# Designing a minibinder for Methylobacterium cellulose synthase

Target, cellulose synthase from Methylobacterium (possibly one domain): MSTPDTHLMAQRPRWRLFLRVLAARLDSVLDADQRDALLRDVGADMARGAALPPVSTLDALEDEINEVLSDLGWGRASLALDEAARVLSIVHTHLPTIGSIEGRHGPWLSAVLEGLYTSWLAQQPHAAPGLVARRTARRTKDVLVLTYGKDSAMTGSPA

Starting binder: MSRRRRRRRRRDAAKIAFRALYRSLLSLYERIRRNGGSSDDEEKARALLEFIRAVLEAYRELQ

The predicted pose of the binder on its target:
């Protein structure tokens, strides 16, 4: 399965070590809310820098997303519409782990993905306003499930 | 040819991620400097400057 690769991502040990040290230092100086806000901003800015073209089907959107994720080495997305709940389900697999210590970067990358998916999906034509991607309780070591839908804090309040 | 385009795209994607991180860290740093004055704010500002420098060094290596 794994083939040696001479591209820039083949230098992943330095990349992974850098991200691990950075994540640990961010945790030491920011509380969780500050960290998540910062990282969601990072994700949103990444989405603007790697904007997706307008597409007409969910499969095409998934393909465009996975092109960028492949370039990043950040795993793969699977999109499915949950018509009963009126949300888009996002299953993110092969989520990279930084270092050998599970959990140190889980909330770190999860928050980046929340911002990334929120911004990417808002770029599509006819995107409904006010929708956000947020992680669910479903996760394993390398799988993260998010939903893109109305923020529950907004559903009962005209703002 | 397509391999070279893919490698260039991967490098470009990594640059986008580091640039976004740099901008967000800098924005947070500036906000703390504008509002802060406590010793806790000073420690956060110092740590953020170290992070910003490290991100800039990593970004330069991708150029």
């Amino acid at each position: 399965m794994s083939t040696p690769d001479t591209h820039l991502m083949a230098q992943r040990p330095r990349w992974r070590l850098f991200l691990r040290v950075l994540a640990a230092r961010l945790d030491s100086v920011l509380d969780a809310d500050q960290r998540d806000a910062l990282l969601r901003d990072v994700g949103a800015d990444m989405a603007r820098g790697a904007a997706l073209p307008p597409v007409s089907t969910l499969d095409a959107l998934e393909d465009e997303i996975n092109e960028v994720l492949s370039d990043l080495g950040w795993g793969r997305a699977s999109l499915a519409l949950d018509e009963a709940a009126r949300v888009l389900s996002i299953v993110h697999t092969h989520l990279p782990t930084i270092g050998s210590i599970e959990g140190r970067h889980g909330p770190w990358l999860s928050a980046v993905l929340e911002g990334l998916y929120t911004s990417w999906l808002a770029q599509q034509p006819h995107a409904a306003p006010g929708l956000v991607a947020r992680r669910t309780a479903r996760r394993t070591k390398d799988v993260l499930v998010l939903t893109y839908g109305k923020d529950s804090a907004m559903t009962g309040s005209p703002a | 040819m397509s391999r070279r385009r893919r490698r260039r795209r991967r490098r470009d994607a990594a640059k986008i991620a580091f640039r976004a991180l740099y901008r967000s860290l800098l924005s947070l740093y500036e906000r703390i400097r504008r509002n802060g004055g406590s010793s806790d704010d000073e420690e956060k500002a110092r740590a953020l400057l170290e992070f910003i420098r490290a991100v800039l060094e990593a970004y330069r290596e991708l150029q």

All structures and binding effects here are computed from predicted interfaces, not measured.

## Candidate 1: R9L

Problem: In the binder's first helix, Arg9 forms salt bridges with target Glu67 and Asp71. What does a swap to leucine do?

Solution: Predicted binding is reduced, and no reliable placement emerges. Leucine cannot pair with acids, so the lost charge probably matters.

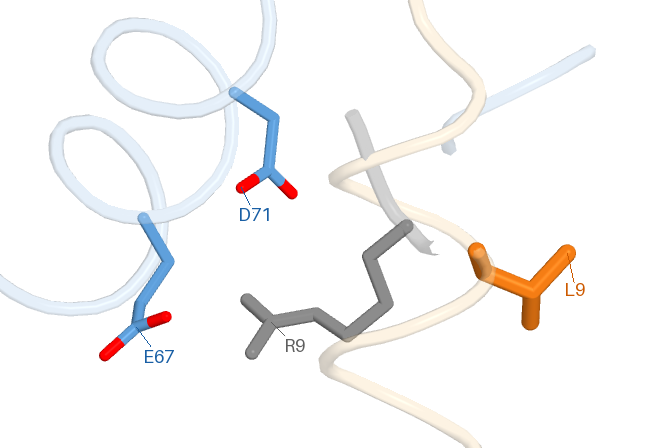
R9L overlaid on the earlier pose, with the old side chain gray, the new one orange and target Glu67 and Asp71 blue. In every panel, a dashed line is a polar contact in that particular model; the text goes by what most predictions agree on, which may be fewer bonds.

## Candidate 2: A13E

Problem: One turn along, the binder's Ala13 rests against target Asp71 and Leu72. How does glutamate fare?

Solution: The calculation strongly disfavors it and leaves the pose uncertain. The added acid likely repels target Asp71 and suits the greasy Leu72 poorly.

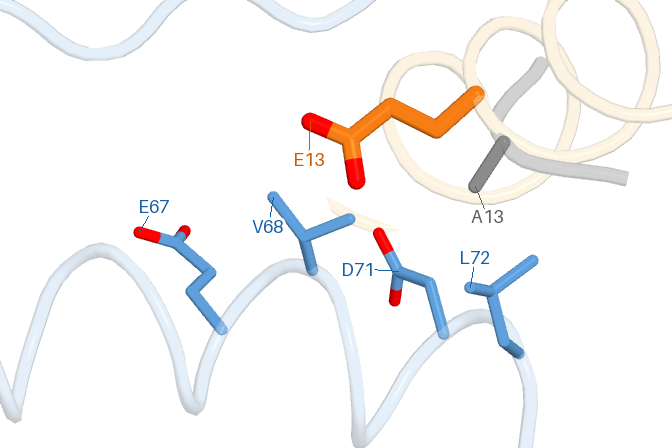
A13E with target Glu67, Val68, Asp71 and Leu72.

## Candidate 3: R11E + R23K

Problem: In the first helix, Arg11 has no lasting target contact, while Arg23 pairs with target Asp45. What follows from swapping both?

Solution: This candidate is predicted to bind worse. Glu11 stays free, Lys23 only grazes target Asp45, and the binder shifts, bringing its Leu62 onto target Trp15 but breaking Arg9's bridge to target Asp71. Weaker charge pairing may be responsible, though neither swap is isolated.

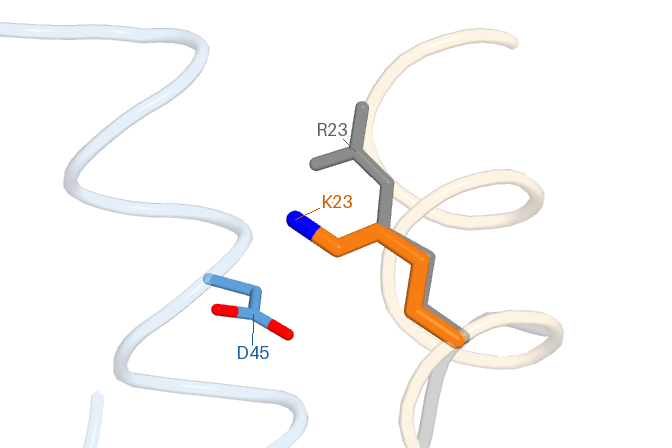
R23K with target Asp45.

## Candidate 4: L25K + F51L

Problem: The binder's Leu25 brushes target Leu26 and Leu38, and Phe51, in the second helix, lies against target Leu22, Arg25 and Leu26. What happens with lysine and leucine?

Solution: Predicted binding falls sharply, with no dependable pose. A charge near the target's leucines, the loss of a broad ring, or both could explain it.

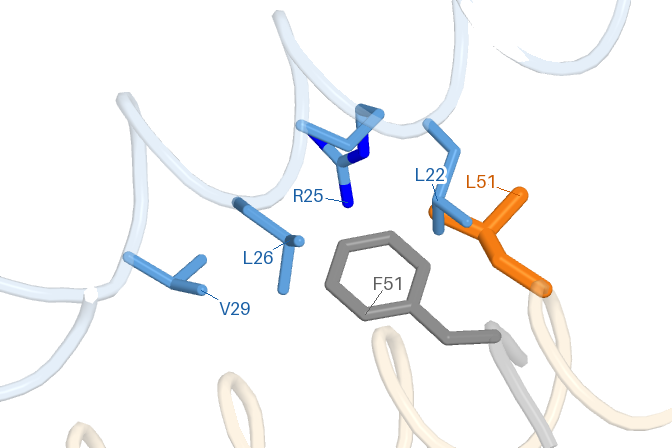
F51L overlaid on the earlier pose, with target Leu22, Arg25, Leu26 and Val29.

## Candidate 5: F18A

Problem: The binder's Phe18, midway along the first helix, meets target Trp15 and Phe18. How does alanine compare?

Solution: It is inferior by the score, and its placement is unresolved. A methyl group probably cannot replace the ring in this aromatic cluster.

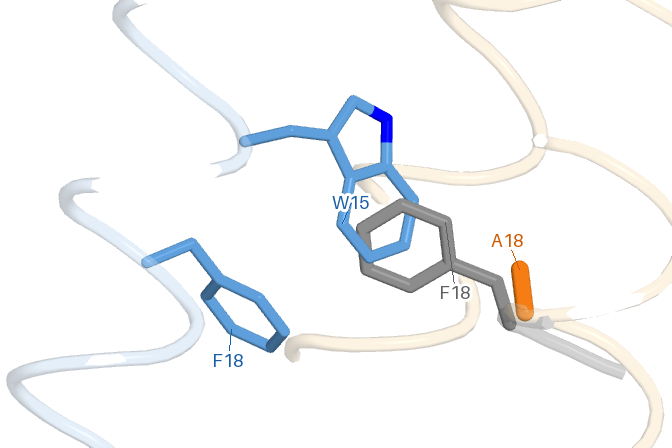
F18A with target Trp15 and Phe18.

## Candidate 6: S24L

Problem: The first helix's Ser24 lightly touches target Leu38, Asp41 and Val42. What does leucine change?

Solution: The candidate is predicted to bind much worse and finds no convincing pose. A bulky, wholly nonpolar side chain may fit badly beside target Asp41 and Asp45.

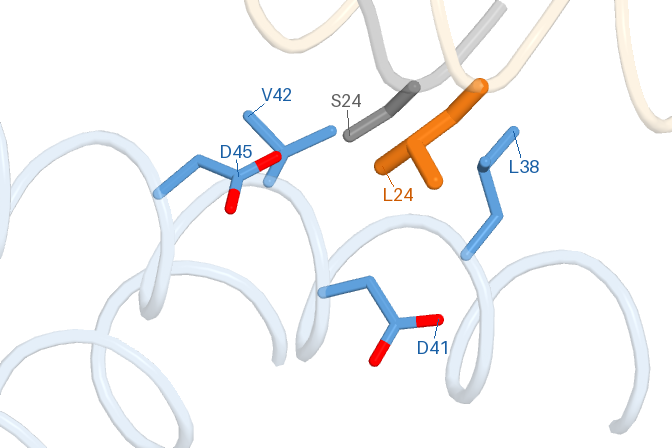
S24L with target Leu38, Asp41, Val42 and Asp45.

## Candidate 7: A20K

Problem: The binder's Ala20 sits against Val42, Asp45 and Met46 on a target helix. What is the effect of lysine?

Solution: Predicted binding is greatly reduced, and the pose is uncertain. Although lysine could pair with an aspartate, the helices probably lie too close here to admit it.

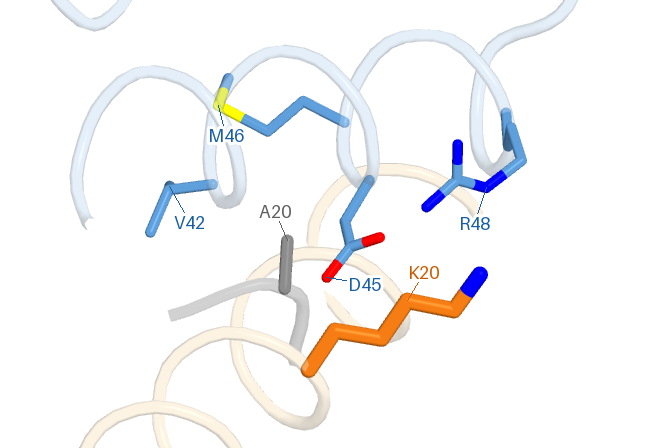
A20K with target Val42, Asp45, Met46 and Arg48.

## Candidate 8: R9E + A13L

Problem: The binder's Arg9 pairs with target Glu67 and Asp71, and Ala13 touches target Asp71 and Leu72. How do glutamate and leucine perform together?

Solution: The pair is disfavored by the calculation. Glu9 has no lasting contact, while Leu13 reaches target Ala50, Val68 and Leu72. The binder shifts: Arg10 trades target Asp71 for Val68, Arg6 gains target Pro53, and Ile16 loses target Ala50. Charge reversal or added bulk could be the cause.

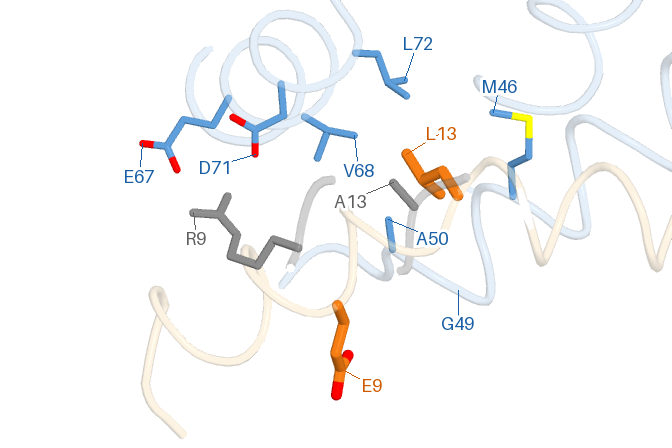
R9E + A13L with target Met46, Gly49, Ala50, Glu67, Val68, Asp71 and Leu72.

## Candidate 9: I16Q

Problem: The first helix's Ile16 covers target Met46, Gly49 and Ala50. What comes of glutamine?

Solution: It is far inferior by the score, with no trustworthy placement. This nonpolar patch likely offers an amide little in return for shedding water.

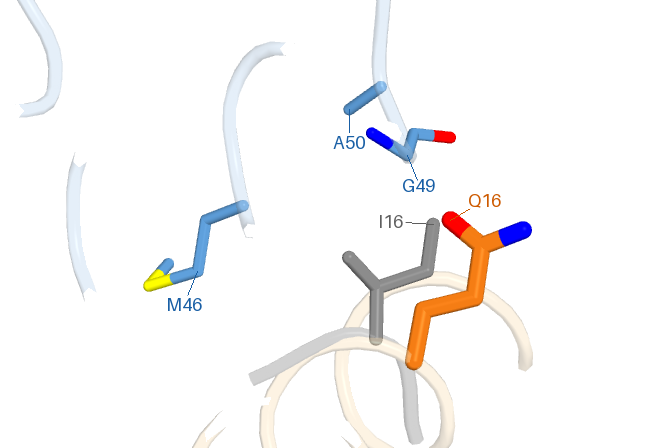
I16Q overlaid on the earlier pose, with target Met46, Gly49 and Ala50.

## Candidate 10: A14R

Problem: Also in the first helix, Ala14 just grazes target Trp15 and Leu72. How does arginine fare?

Solution: Predicted binding is improved, and A14R carries forward into the best design so far. Arg14 only skims target Leu72, while the binder's Val55 gains contact with target Phe18. These contacts do not clearly explain the gain.

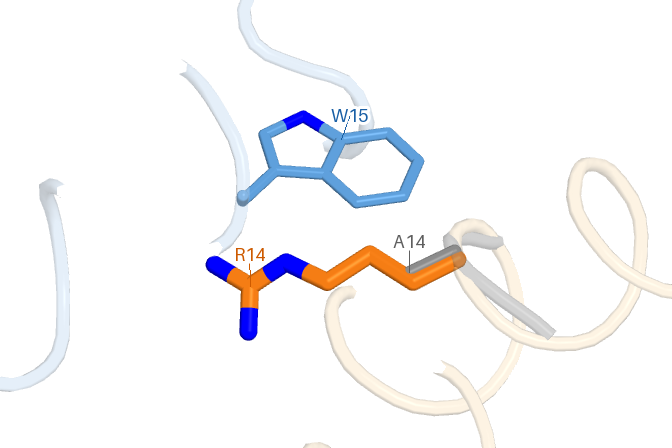
A14R with target Trp15.

## Candidate 11: R10F

Problem: The binder's Arg10 leans on target Asp71. What does phenylalanine do there?

Solution: The candidate is predicted to bind worse than the best design so far. Phe10 still touches target Asp71, but neighboring Arg9 loses its bridge to it. This acidic site seems to prefer positive partners.

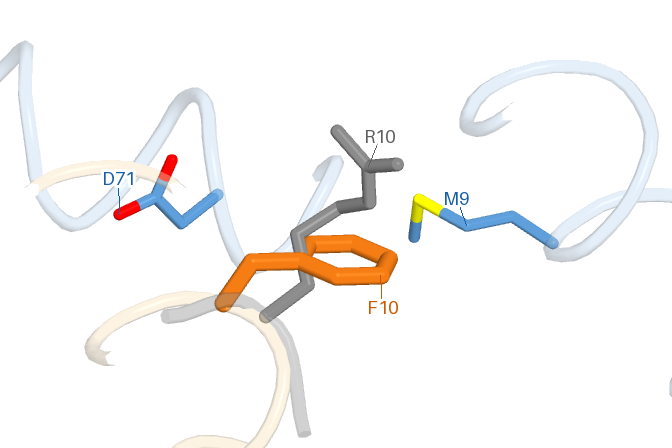
R10F with target Met9 and Asp71.

## Candidate 12: L28V

Problem: Late in the first helix, Leu28 nestles against target Leu30 and Leu38. How does valine compare?

Solution: The calculation heavily disfavors it and settles on no clear pose. Valine is shorter and less comfortable in helices, so it may fail to reach those leucines.

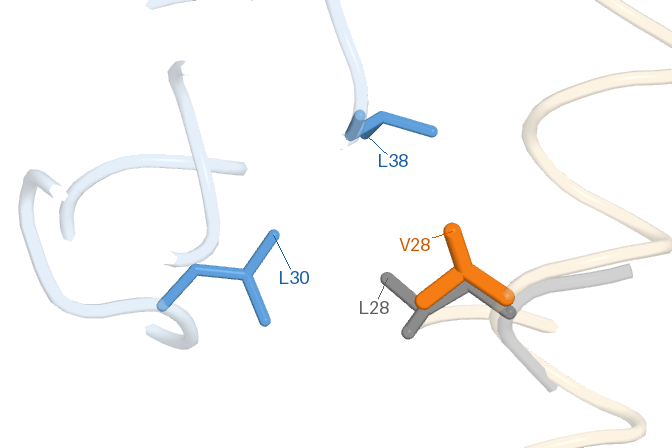
L28V with target Leu30 and Leu38.

## Candidate 13: R9P + L21D

Problem: The binder's Arg9 bridges to target Glu67 and Asp71, and Leu21 touches target Leu22. What results from proline and aspartate?

Solution: Predicted binding drops steeply, leaving the placement unresolved. Proline removes the charge and can disrupt a helix, while aspartate puts a charge against leucine. Either could be responsible.

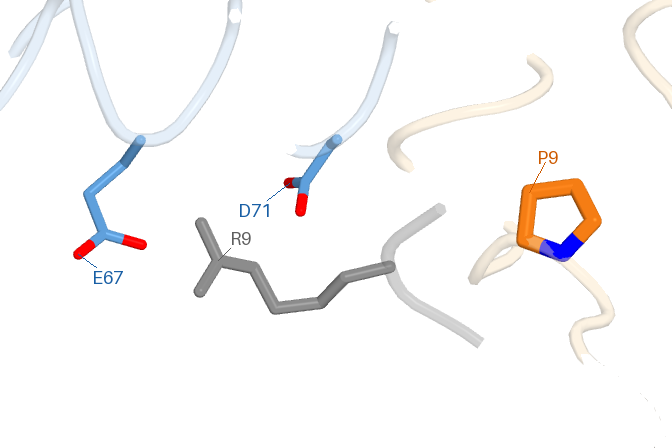
R9P overlaid on the earlier pose, with target Glu67 and Asp71.

## Candidate 14: A17Y + K44L

Problem: The first helix's Ala17 touches target Met46. In the second, Lys44 lies on target Val29 and hydrogen-bonds to Gln34. How do tyrosine and leucine fare?

Solution: Together they are predicted to bind far worse, without a reliable pose. Tyrosine may be too large, and leucine cannot keep lysine's hydrogen bond, but their effects cannot be separated.

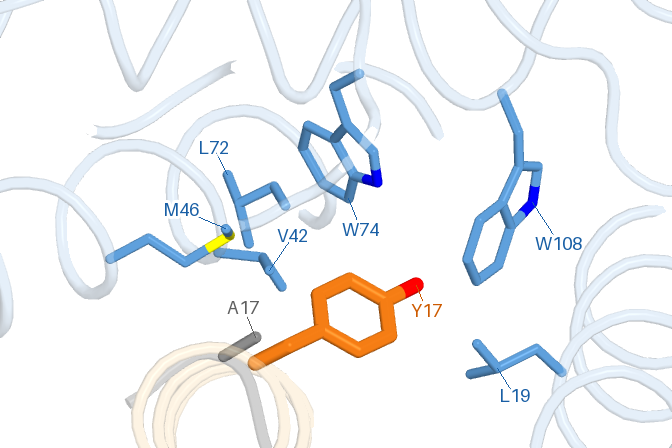
A17Y with target Leu19, Val42, Met46, Leu72, Trp74 and Trp108.

## Candidate 15: S24N + V55T

Problem: The binder's Ser24 now touches target Val42 and hydrogen-bonds to its backbone, while second-helix Val55 meets target Phe18. What do asparagine and threonine bring?

Solution: The pair is superior by the score, and both swaps are kept. Asn24 contacts target Asp41 and Val42 and hydrogen-bonds to Asp45, while Thr55 stays on target Phe18. The binder's Arg23 loses its bridge to target Asp45, and Leu25 leaves target Leu38. An amide plausibly suits this acidic edge better than leucine did, though threonine may contribute.

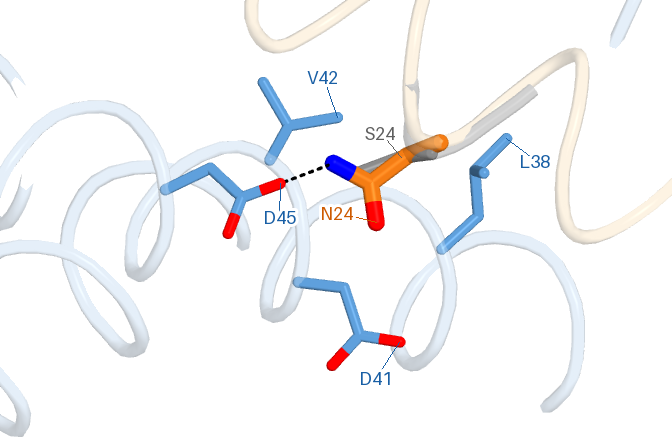
S24N with target Leu38, Asp41, Val42 and Asp45.

## Candidate 16: F51Y

Problem: The binder's Phe51 rests on target Leu22, Arg25 and Leu26. What does adding a hydroxyl do?

Solution: Predicted binding is essentially unchanged, so Phe51 stays. Tyr51 keeps those contacts, adds target Val29 and hydrogen-bonds to the backbone of target Arg25. The shared ring probably does most of the work.

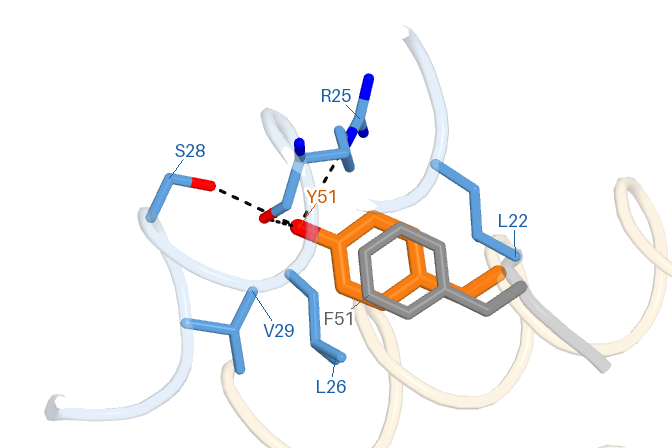
F51Y with target Leu22, Arg25, Leu26, Ser28 and Val29.

## Candidate 17: R7E + A17V

Problem: Early in the first helix, Arg7 has no lasting target contact, while Ala17 touches target Met46. What follows from glutamate and valine?

Solution: The calculation favors this candidate, and both swaps are kept. Glu7 stays free, Val17 touches target Met46 and Trp74, and the binder's Phe51 gains target Val29. Valine may fill a space too small for tyrosine, although R7E could also help.

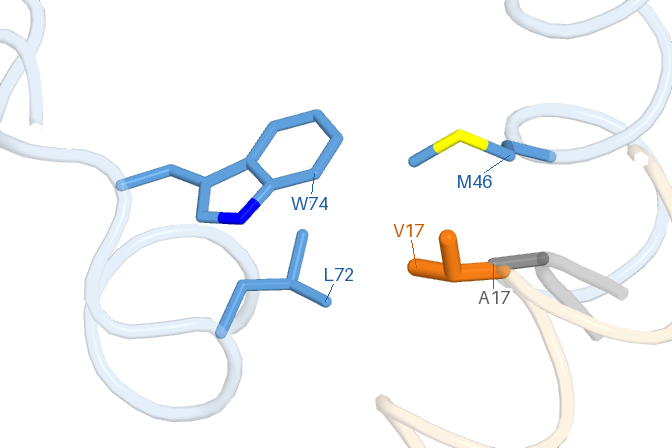
A17V with target Met46, Leu72 and Trp74.

## The final design

The best design overall combines R7E + A14R + A17V + S24N + V55T. It has a confidently modelled interface and is predicted to bind far better than the start.

Final binder: MSRRRRERRRRDARKIVFRALYRNLLSLYERIRRNGGSSDDEEKARALLEFIRATLEAYRELQ

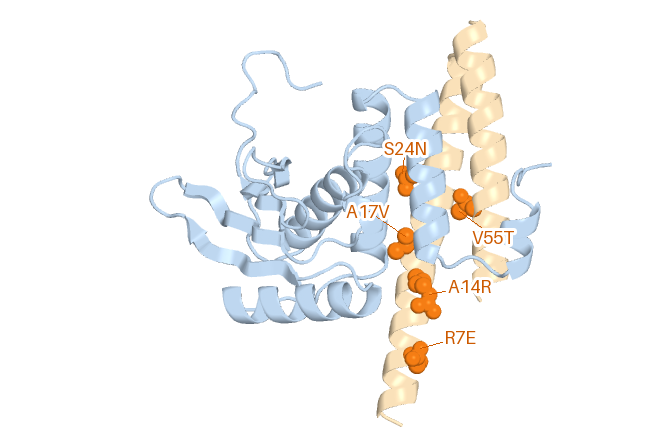
The final complex, with the target pale blue, the binder pale orange and the side chains that differ from the start as orange spheres.

## What this target wants

The predictions favor a nonpolar stripe along the binder's first helix: Ile16 on target Met46, Gly49 and Ala50, Phe18 on target Trp15 and Phe18, Leu21 on target Leu22, and Leu28 on target Leu30 and Leu38. Close-fitting positions appear to need small residues, with alanine at 13 and 20 and valine at 17.

At the edges, they favor Arg9 and Arg10 near target Asp71, a compact polar residue such as Asn24 beside target Asp41 and Asp45, and Arg14, which finishes against target Trp15. The second helix supplies an aromatic ring at 51, Lys44 bonding to target Gln34, and Glu50 pairing with target Arg25.

The calculations argue against acids facing target Asp71, polar groups in the nonpolar stripe, long or bulky side chains at 20 and 24, and trimming Phe18 or Leu28. Advice on binder positions 17, 21 and 44 is less certain, because they change only in paired swaps.